# A nanobody against an Amycolatopsis DUF664 protein

The target was a DUF664 domain-containing protein from Amycolatopsis.

Target sequence: MPDRWSEDLFDSPFAGGTTWDVAGHTVIGAIEPAMIPVLRQGSEAVVHSAEGRIAEHRSGGPAPWDGSTLRTPMIWRAIHRSVMDELRDPRVDAELTWSIRATHAEFLGQLPASGGVVRLDTAEQVEIWLHALYDHHLLAHEIVGKPLDELPEEPDGDCAMSMWCQHTMSKIGAAADRAKPPRG

Starting nanobody, numbered sequentially along the chain: QVQLQESGGGLEQPGGSLRLSCATSGVSFIKFFMGWYRQAPGKQRELVATFFRGRGTAYADFVEGRFTISRDNAKNTVYLQMNGLRPEDTAVYYCHALIWHLDQPGAERYWGQGTQVTVSS

The predicted pose of the binder on its target:
Amino acid sequence: MPDRWSEDLFDSPFAGGTTWDVAGHTVIGAIEPAMIPVLRQGSEAVVHSAEGRIAEHRSGGPAPWDGSTLRTPMIWRAIHRSVMDELRDPRVDAELTWSIRATHAEFLGQLPASGGVVRLDTAEQVEIWLHALYDHHLLAHEIVGKPLDELPEEPDGDCAMSMWCQHTMSKIGAAADRAKPPRG
Amino acid sequence: QVQLQESGGGLEQPGGSLRLSCATSGVSFIKFFMGWYRQAPGKQRELVATFFRGRGTAYADFVEGRFTISRDNAKNTVYLQMNGLRPEDTAVYYCHALIWHLDQPGAERYWGQGTQVTVSS
């Protein structure tokens, strides 16, 4: 399990793994207790940032996205570097911002209080988790300062979060591919 | 390996309707954007409509409420219902997806083969 996770990763809060499997149509997982506050704090920050940007749209629009890493909030810098020019359209930006806020709000509602079992009964819940974890992955890469298409060469605390997110998303995705469709 | 399979193009008269379909096949991926672009002869490819990040949608200004994007998650299919067709809607319509494969660090763009929509004058 930790073969890709060097011994240096065992000293980080992200060294714990996750277990994901399927029961019929349900994707079921277990999350290390130490990861819950990290995921919660990160998603709360995303919701707060998105709410601020939504308020800017209602007040006459946000400042234009210019690709600068110095003037753009961290999550938006990562998204801007990895997605299409469509995000420079204020209307697409507004809809995306609303969608990101909704995703993380729903994700926060599905996190267990302190760790334990997570049940994802619908494809929609799986999508919420995959999108929220991808945003955590983007934020972790932004902190480390490495491109998304480059694997970390040397583990550290920031690299461990990115690797944990990627590993967890891969396991959730594989379980979801094996899950049977819900009845109806 | 992700494949996009388009259908539903054809010939129509002004004011007519068409429904385009795009089915996604493959394993273990997240769809950030999934929707439709079009390209008329001699013009650049332009966004028509897209889903992004679950349920967000965006439409180009020229759609003017005539087209509706929808999806069926059980079939991994996105639809474009095109009503009130005009001769200027004549173009090749491309299914487009920005997809993250769960075993890779970043997202990749995928395009369908294109389906011709022709609206006679």

All structures and binding outcomes here were computed, not measured.

## The three binding loops

The first trial combined I30->Q in CDR1 with P105->D in CDR3. I30 lay against target L130 and H131, and P105 against target L148 and D149. Judged against the starting design, the pair conferred diminished predicted binding, and the complex could not be modelled reliably. Glutamine may have spoiled a hydrophobic contact, or aspartate may have been repelled by target D149.

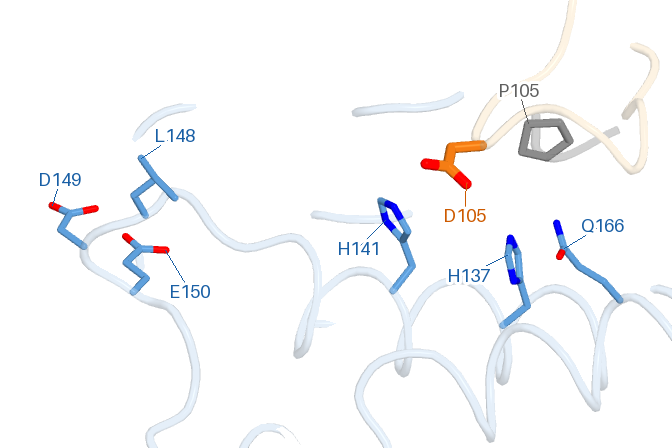
P105->D near target L148, D149 and E150, with the old side chain gray, the new one orange and target residues blue. These views use one predicted model apiece and draw its polar contacts as dashes; the description keeps to bonds found in a majority of the models.

Trial 2 made T57->K in CDR2, where threonine grazed target E95, and P105->N beside target L148 and D149. With these mutations, predicted binding stayed put. Lysine still only skimmed E95, while asparagine hydrogen-bonded to the backbone of L148, perhaps making up for the proline's packing. The starting design remained the incumbent.

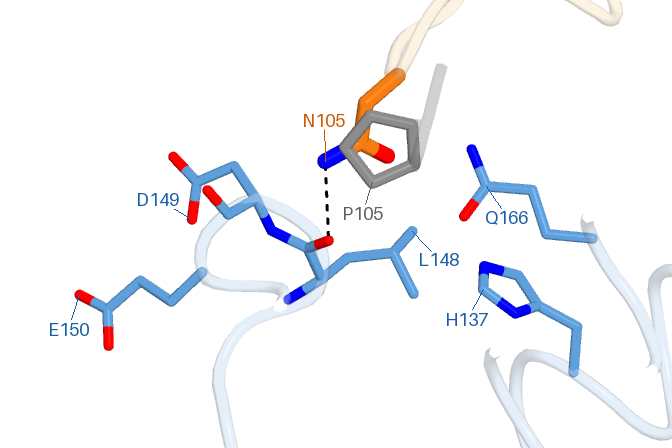
P105->N near target L148 and D149.

Trial 3 paired R53->L with W100->L. R53 rested on target L96, I100 and H131, hydrogen-bonded to the H131 backbone and formed a salt bridge with D135; W100 covered target Y134 and M169. Together the mutations had a neutral influence on predicted binding. L53 gave up the salt bridge but kept the packing and added target S99, while L100 retained only Y134. Nonpolar contact apparently did much of the work at 53.

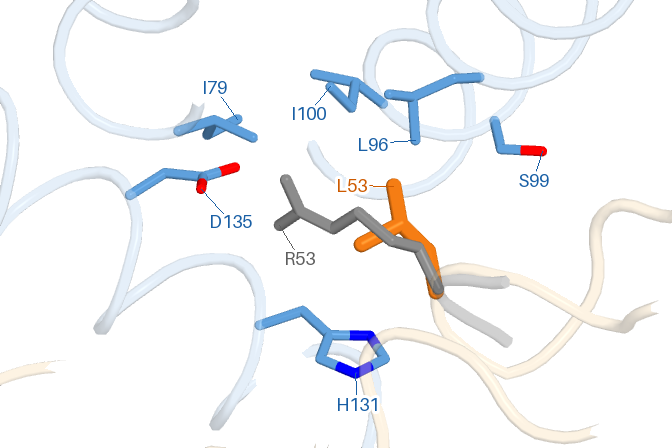
R53->L among target L96, S99, I100, H131 and D135.

Trial 4, S28->N, replaced a serine that hydrogen-bonded to target D177. The variant's modelled hold on the target was essentially unchanged. Asparagine merely brushed target G173, A174 and D177, so the bond was probably dispensable.

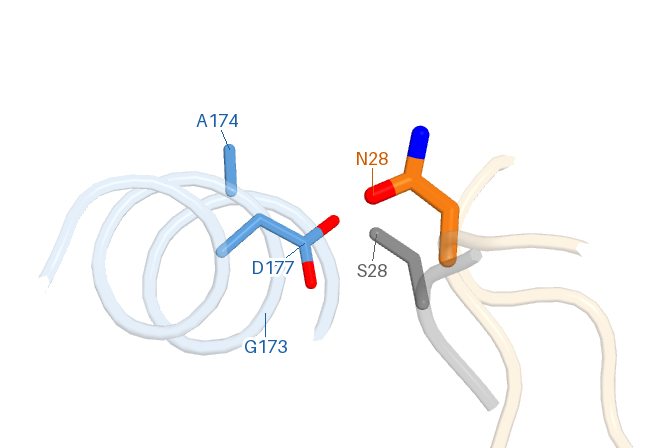
S28->N beside target G173, A174 and D177.

Trial 5 made R109->Q, where the arginine leaned on target M84. In silico, affinity was on par with the incumbent. Glutamine made the same contact, suggesting that it depended on the side chain's carbon stem more than on charge.

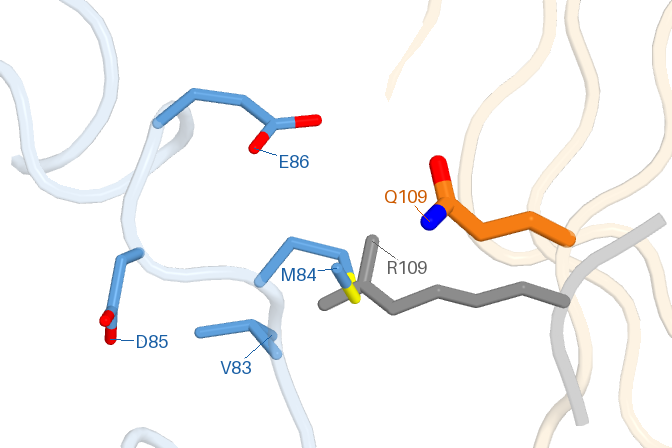
R109->Q near target M84 and E86.

Trial 6 combined F32->V and F33->W. F32 sat against target H131 and Y134, and F33 against target L87. Predicted engagement of the target waned, leaving no dependable bound arrangement. Valine may have been too short or tryptophan too bulky; the trial could not separate them.

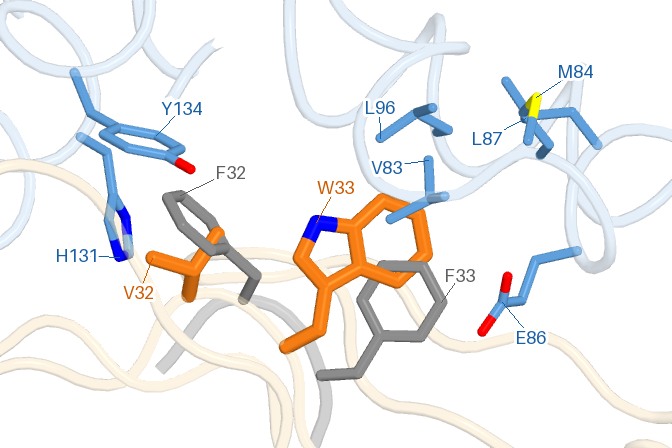
F32->V and F33->W with target L87, H131 and Y134.

Trial 7 was H96->Y, at a CDR3 histidine only just in reach of target M84. Judged against the incumbent, it conferred no real change in predicted binding. Tyrosine settled against target E86 and hydrogen-bonded to it, but the new contacts brought no evident benefit.

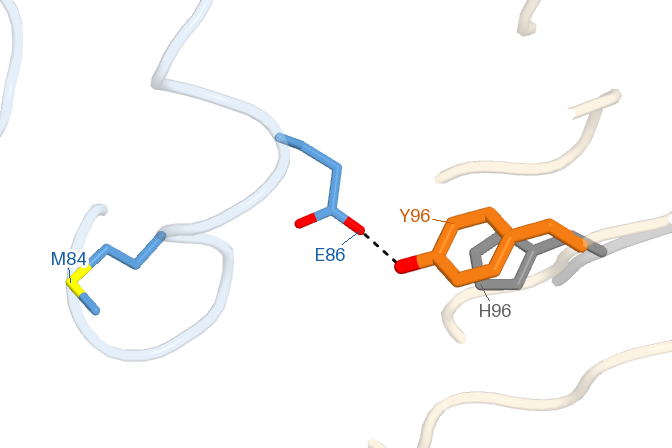
H96->Y beside target M84 and E86.

## Around target H131 and Y134

Trial 8 joined G54->L with W100->F. G54 scarcely met target E127, while W100 lay on target Y134 and M169. Predicted binding went up, and this variant became the incumbent. L54 nestled against target E124, E127 and I128, F100 kept both of the tryptophan's partners, and binder L102 gained contact with target L130. Leucine filling the room left by glycine seemed the likeliest explanation, although neither mutation was tried alone.

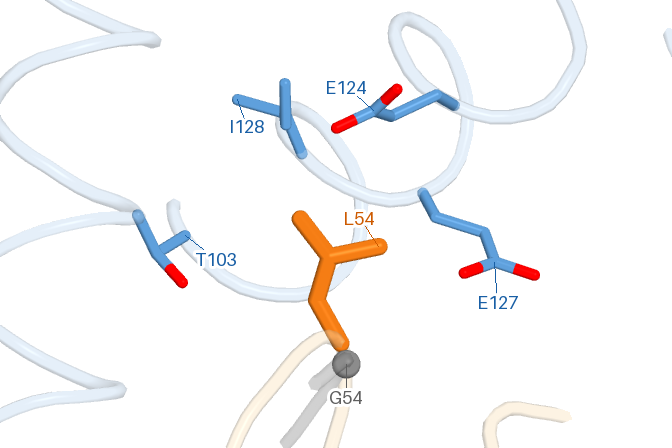
G54->L beside target E124, E127 and I128.

Trial 9 made R53->G and P105->A. R53 packed against target L96 and H131, hydrogen-bonded to H131 and paired with D135; P105 touched target D149. The combination disfavored predicted binding, and the nanobody's placement became uncertain. Glycine would have removed the packing that leucine had preserved at 53, though losing the proline's rigidity may also have mattered.

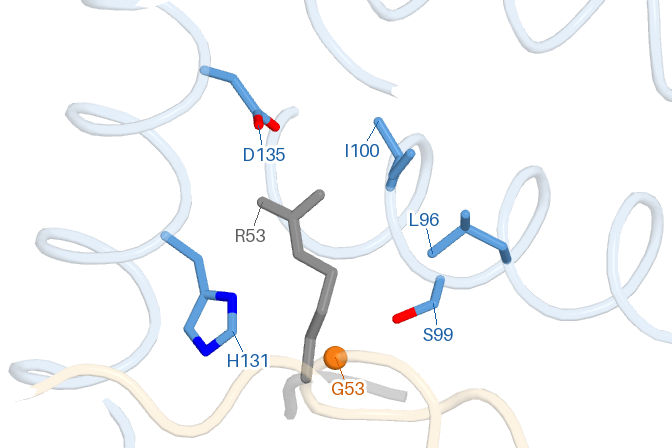
R53->G among target L96, I100, H131 and D135.

Trial 10, I30->F, enlarged the residue lying on target L130 and H131. The predicted hold on the target was about the same. The ring kept both contacts and reached target Y134, so the site seemed to accept a larger hydrophobe without rewarding it.

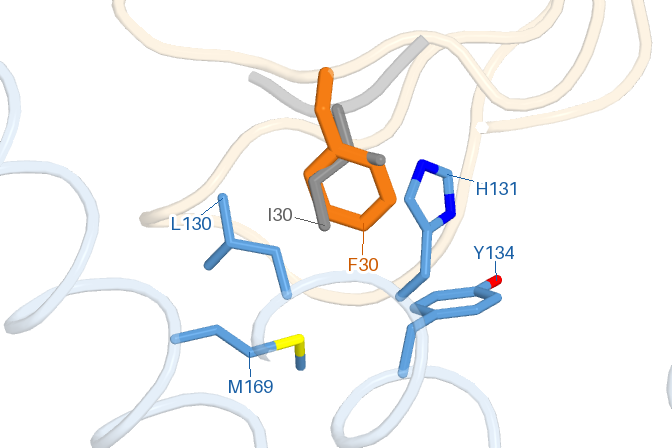
I30->F with target L130, H131 and Y134.

Trial 11 made A107->E, at a CDR3 alanine with no lasting target contact. Computed affinity improved over the incumbent, and E107 was carried forward. Glutamate packed against target S82 and Y134 and hydrogen-bonded to both. The longer side chain probably bridged a gap that alanine could not span.

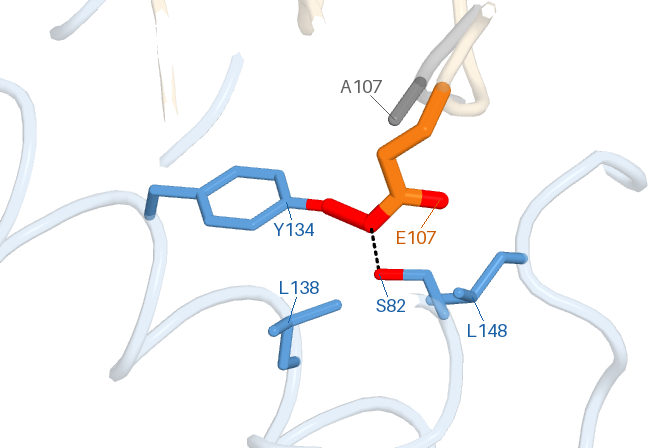
A107->E near target S82, Y134 and L148.

Trial 12 combined F32->M and F100->M. Both rings rested on target Y134, with F32 also on target H131 and F100 on target M169. Predicted engagement persisted largely unchanged. Each methionine kept only Y134, while binder L54 picked up H131. Flexible hydrophobes could apparently stand in for the rings.

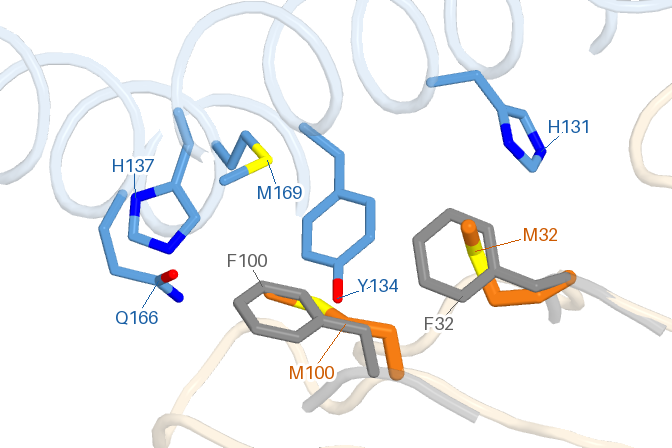
F32->M and F100->M around target H131, Y134 and M169.

Trial 13 paired R53->G with E107->A. R53 contacted target I100 and H131 and bridged to D135, while E107 bonded to target S82 and Y134. Against the incumbent, the pair conferred greatly diminished predicted binding, with no credible model of the complex. Reverting 107 undid an established gain, and emptying position 53 probably compounded the loss.

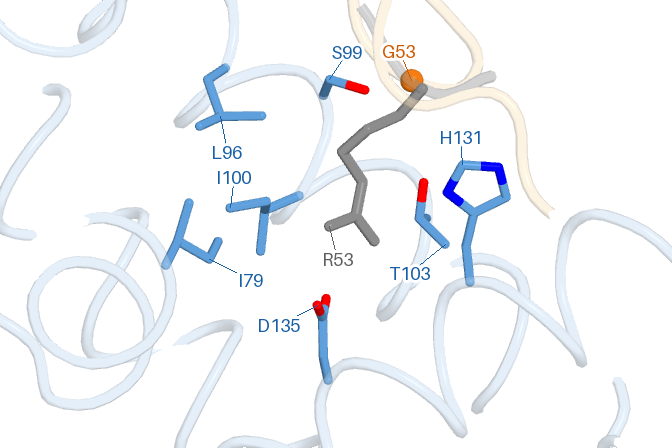
R53->G near target I100, H131 and D135.

## The CDR3 flank and CDR2

Trial 14 made Q104->T and E108->Y. Q104 grazed target Q166, and E108 had no consistent partner on the target. Predicted binding went down. Neither new residue made a lasting target contact, and the contacts did not explain the decline.

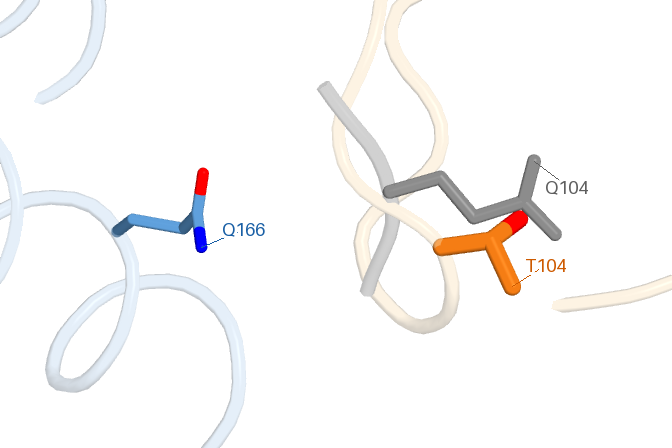
Q104->T near target Q166.

Trial 15 combined R53->Y with G56->A. R53 lay on target I100 and H131 and paired with D135, while G56 skimmed target E95 and S99. The mutations strongly disfavored predicted binding. Yet tyrosine packed widely, against target L96, S99, I100, T103, H131 and D135, and hydrogen-bonded to D135; alanine met target E95. Across the interface, binder F100 lost target M169 and binder E107 lost its bond to target S82. A rigid ring, or a methyl group in place of glycine, may have shifted the nanobody at the expense of CDR3.

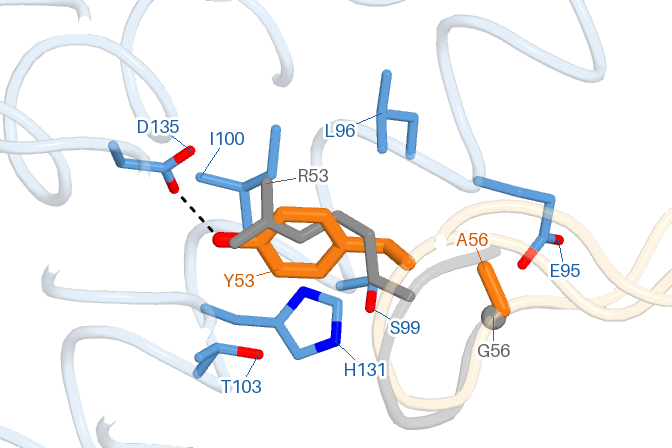
R53->Y and G56->A with target E95, L96, I100, H131 and D135.

## CDR1 and the CDR3 stem

Trial 16 made K31->V and F32->L. K31 just brushed target H131, and F32 packed against target H131 and Y134. The variant's predicted hold was far stronger, and it became the incumbent. V31 still hardly met H131, and L32 kept only Y134. Around them, binder I30 and R53 gained target Y134 and binder L54 gained target H131, although binder R55 lost its salt bridge to target E124. The smaller residues may have let their neighbors settle closer, but the credit could not be divided, and the contacts did not fully explain so large a gain.

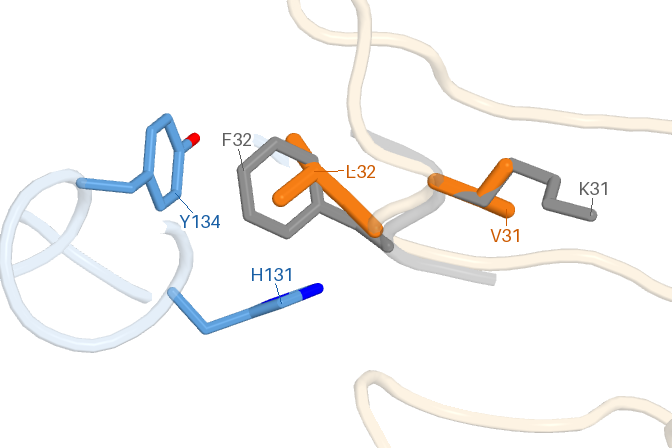
K31->V and F32->L beside target H131 and Y134.

Trial 17 paired I99->V with E107->L. I99 had no persistent target contact; E107 now hydrogen-bonded to target Y134 and lay against target L148. Computed affinity was on par with the incumbent. V99 stayed clear of the target, and L107 packed on target S82 and L148. Binder residues 100 to 102 lost contacts with target Q166, while binder P105 gained one and binder D103 bonded to target S170. Filling the space at 107 thus seemed to matter more than carrying a charge.

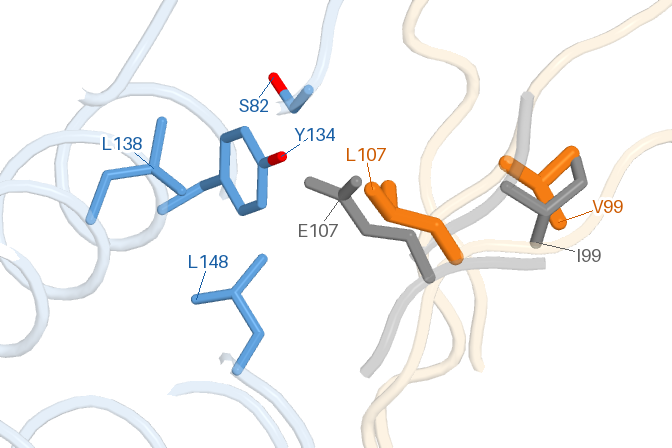
I99->V and E107->L, with target S82, Y134 and L148.

Trial 18 tried H96->Y again, with the histidine now resting on target M84. Predicted engagement persisted at about the same level. Tyrosine simply took over the M84 contact, suggesting that either ring would serve, and H96 was retained.

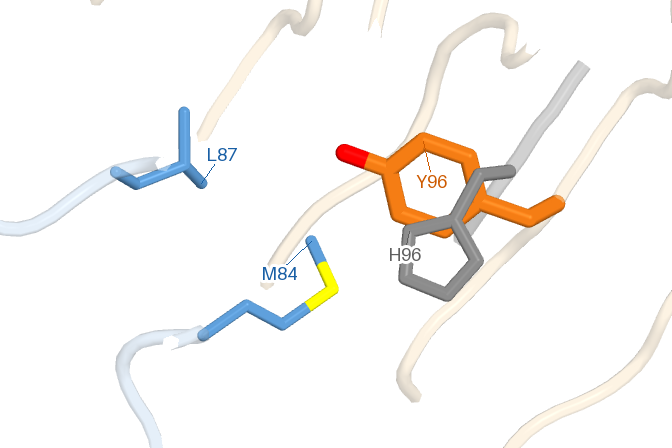
H96->Y near target M84 and L87.

## The interface as a whole

The best design was the incumbent from trial 16, carrying K31->V, F32->L, G54->L, W100->F and A107->E. Its interface was modelled with confidence, and its predicted binding was far better than that of the starting design.

Final sequence: QVQLQESGGGLEQPGGSLRLSCATSGVSFIVLFMGWYRQAPGKQRELVATFFRLRGTAYADFVEGRFTISRDNAKNTVYLQMNGLRPEDTAVYYCHALIFHLDQPGEERYWGQGTQVTVSS

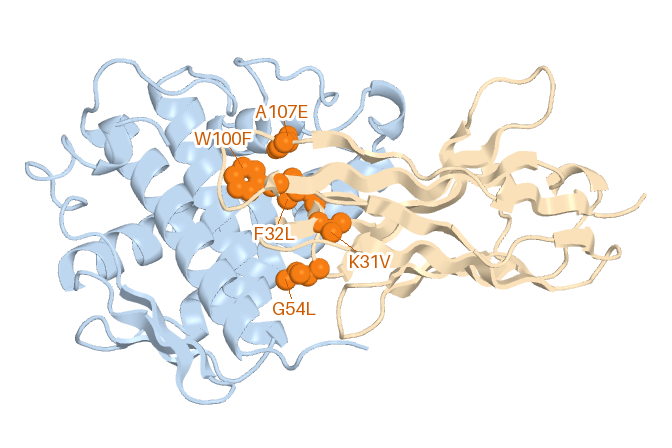
The whole final complex, with the target pale blue, the binder pale orange and side chains that differ from the start as orange spheres.

The predictions favored close, mostly nonpolar packing around target H131 and Y134. Binder I30, L32, R53, F100 and E107 all converged on Y134, while L54 covered target E127, I128 and H131. The preferred residues were a hydrophobe at 30, valine and leucine together at 31 and 32, and leucine at 54 together with phenylalanine at 100. Position 53 suited arginine, which both packed and paired with target D135, though leucine was tolerated in one combination. Position 107 called for a side chain long enough to reach the target, whether glutamate or leucine.

Other contacts were never tested by mutation: binder F52 on target V92, E95 and L96, binder L102 on target L130 and M169, binder Y37 with target E86, and salt bridges from binder D61 and R71 to target R91 and E127.

The predictions argued against glycine at 53 and a return to alanine at 107. They also disfavored, as pairs, Y53 with A56, V32 with W33, Q30 with D105, and T104 with Y108. Changes at 28, 96 and 109 made little difference, and additional contacts alone were no guarantee of better predicted binding.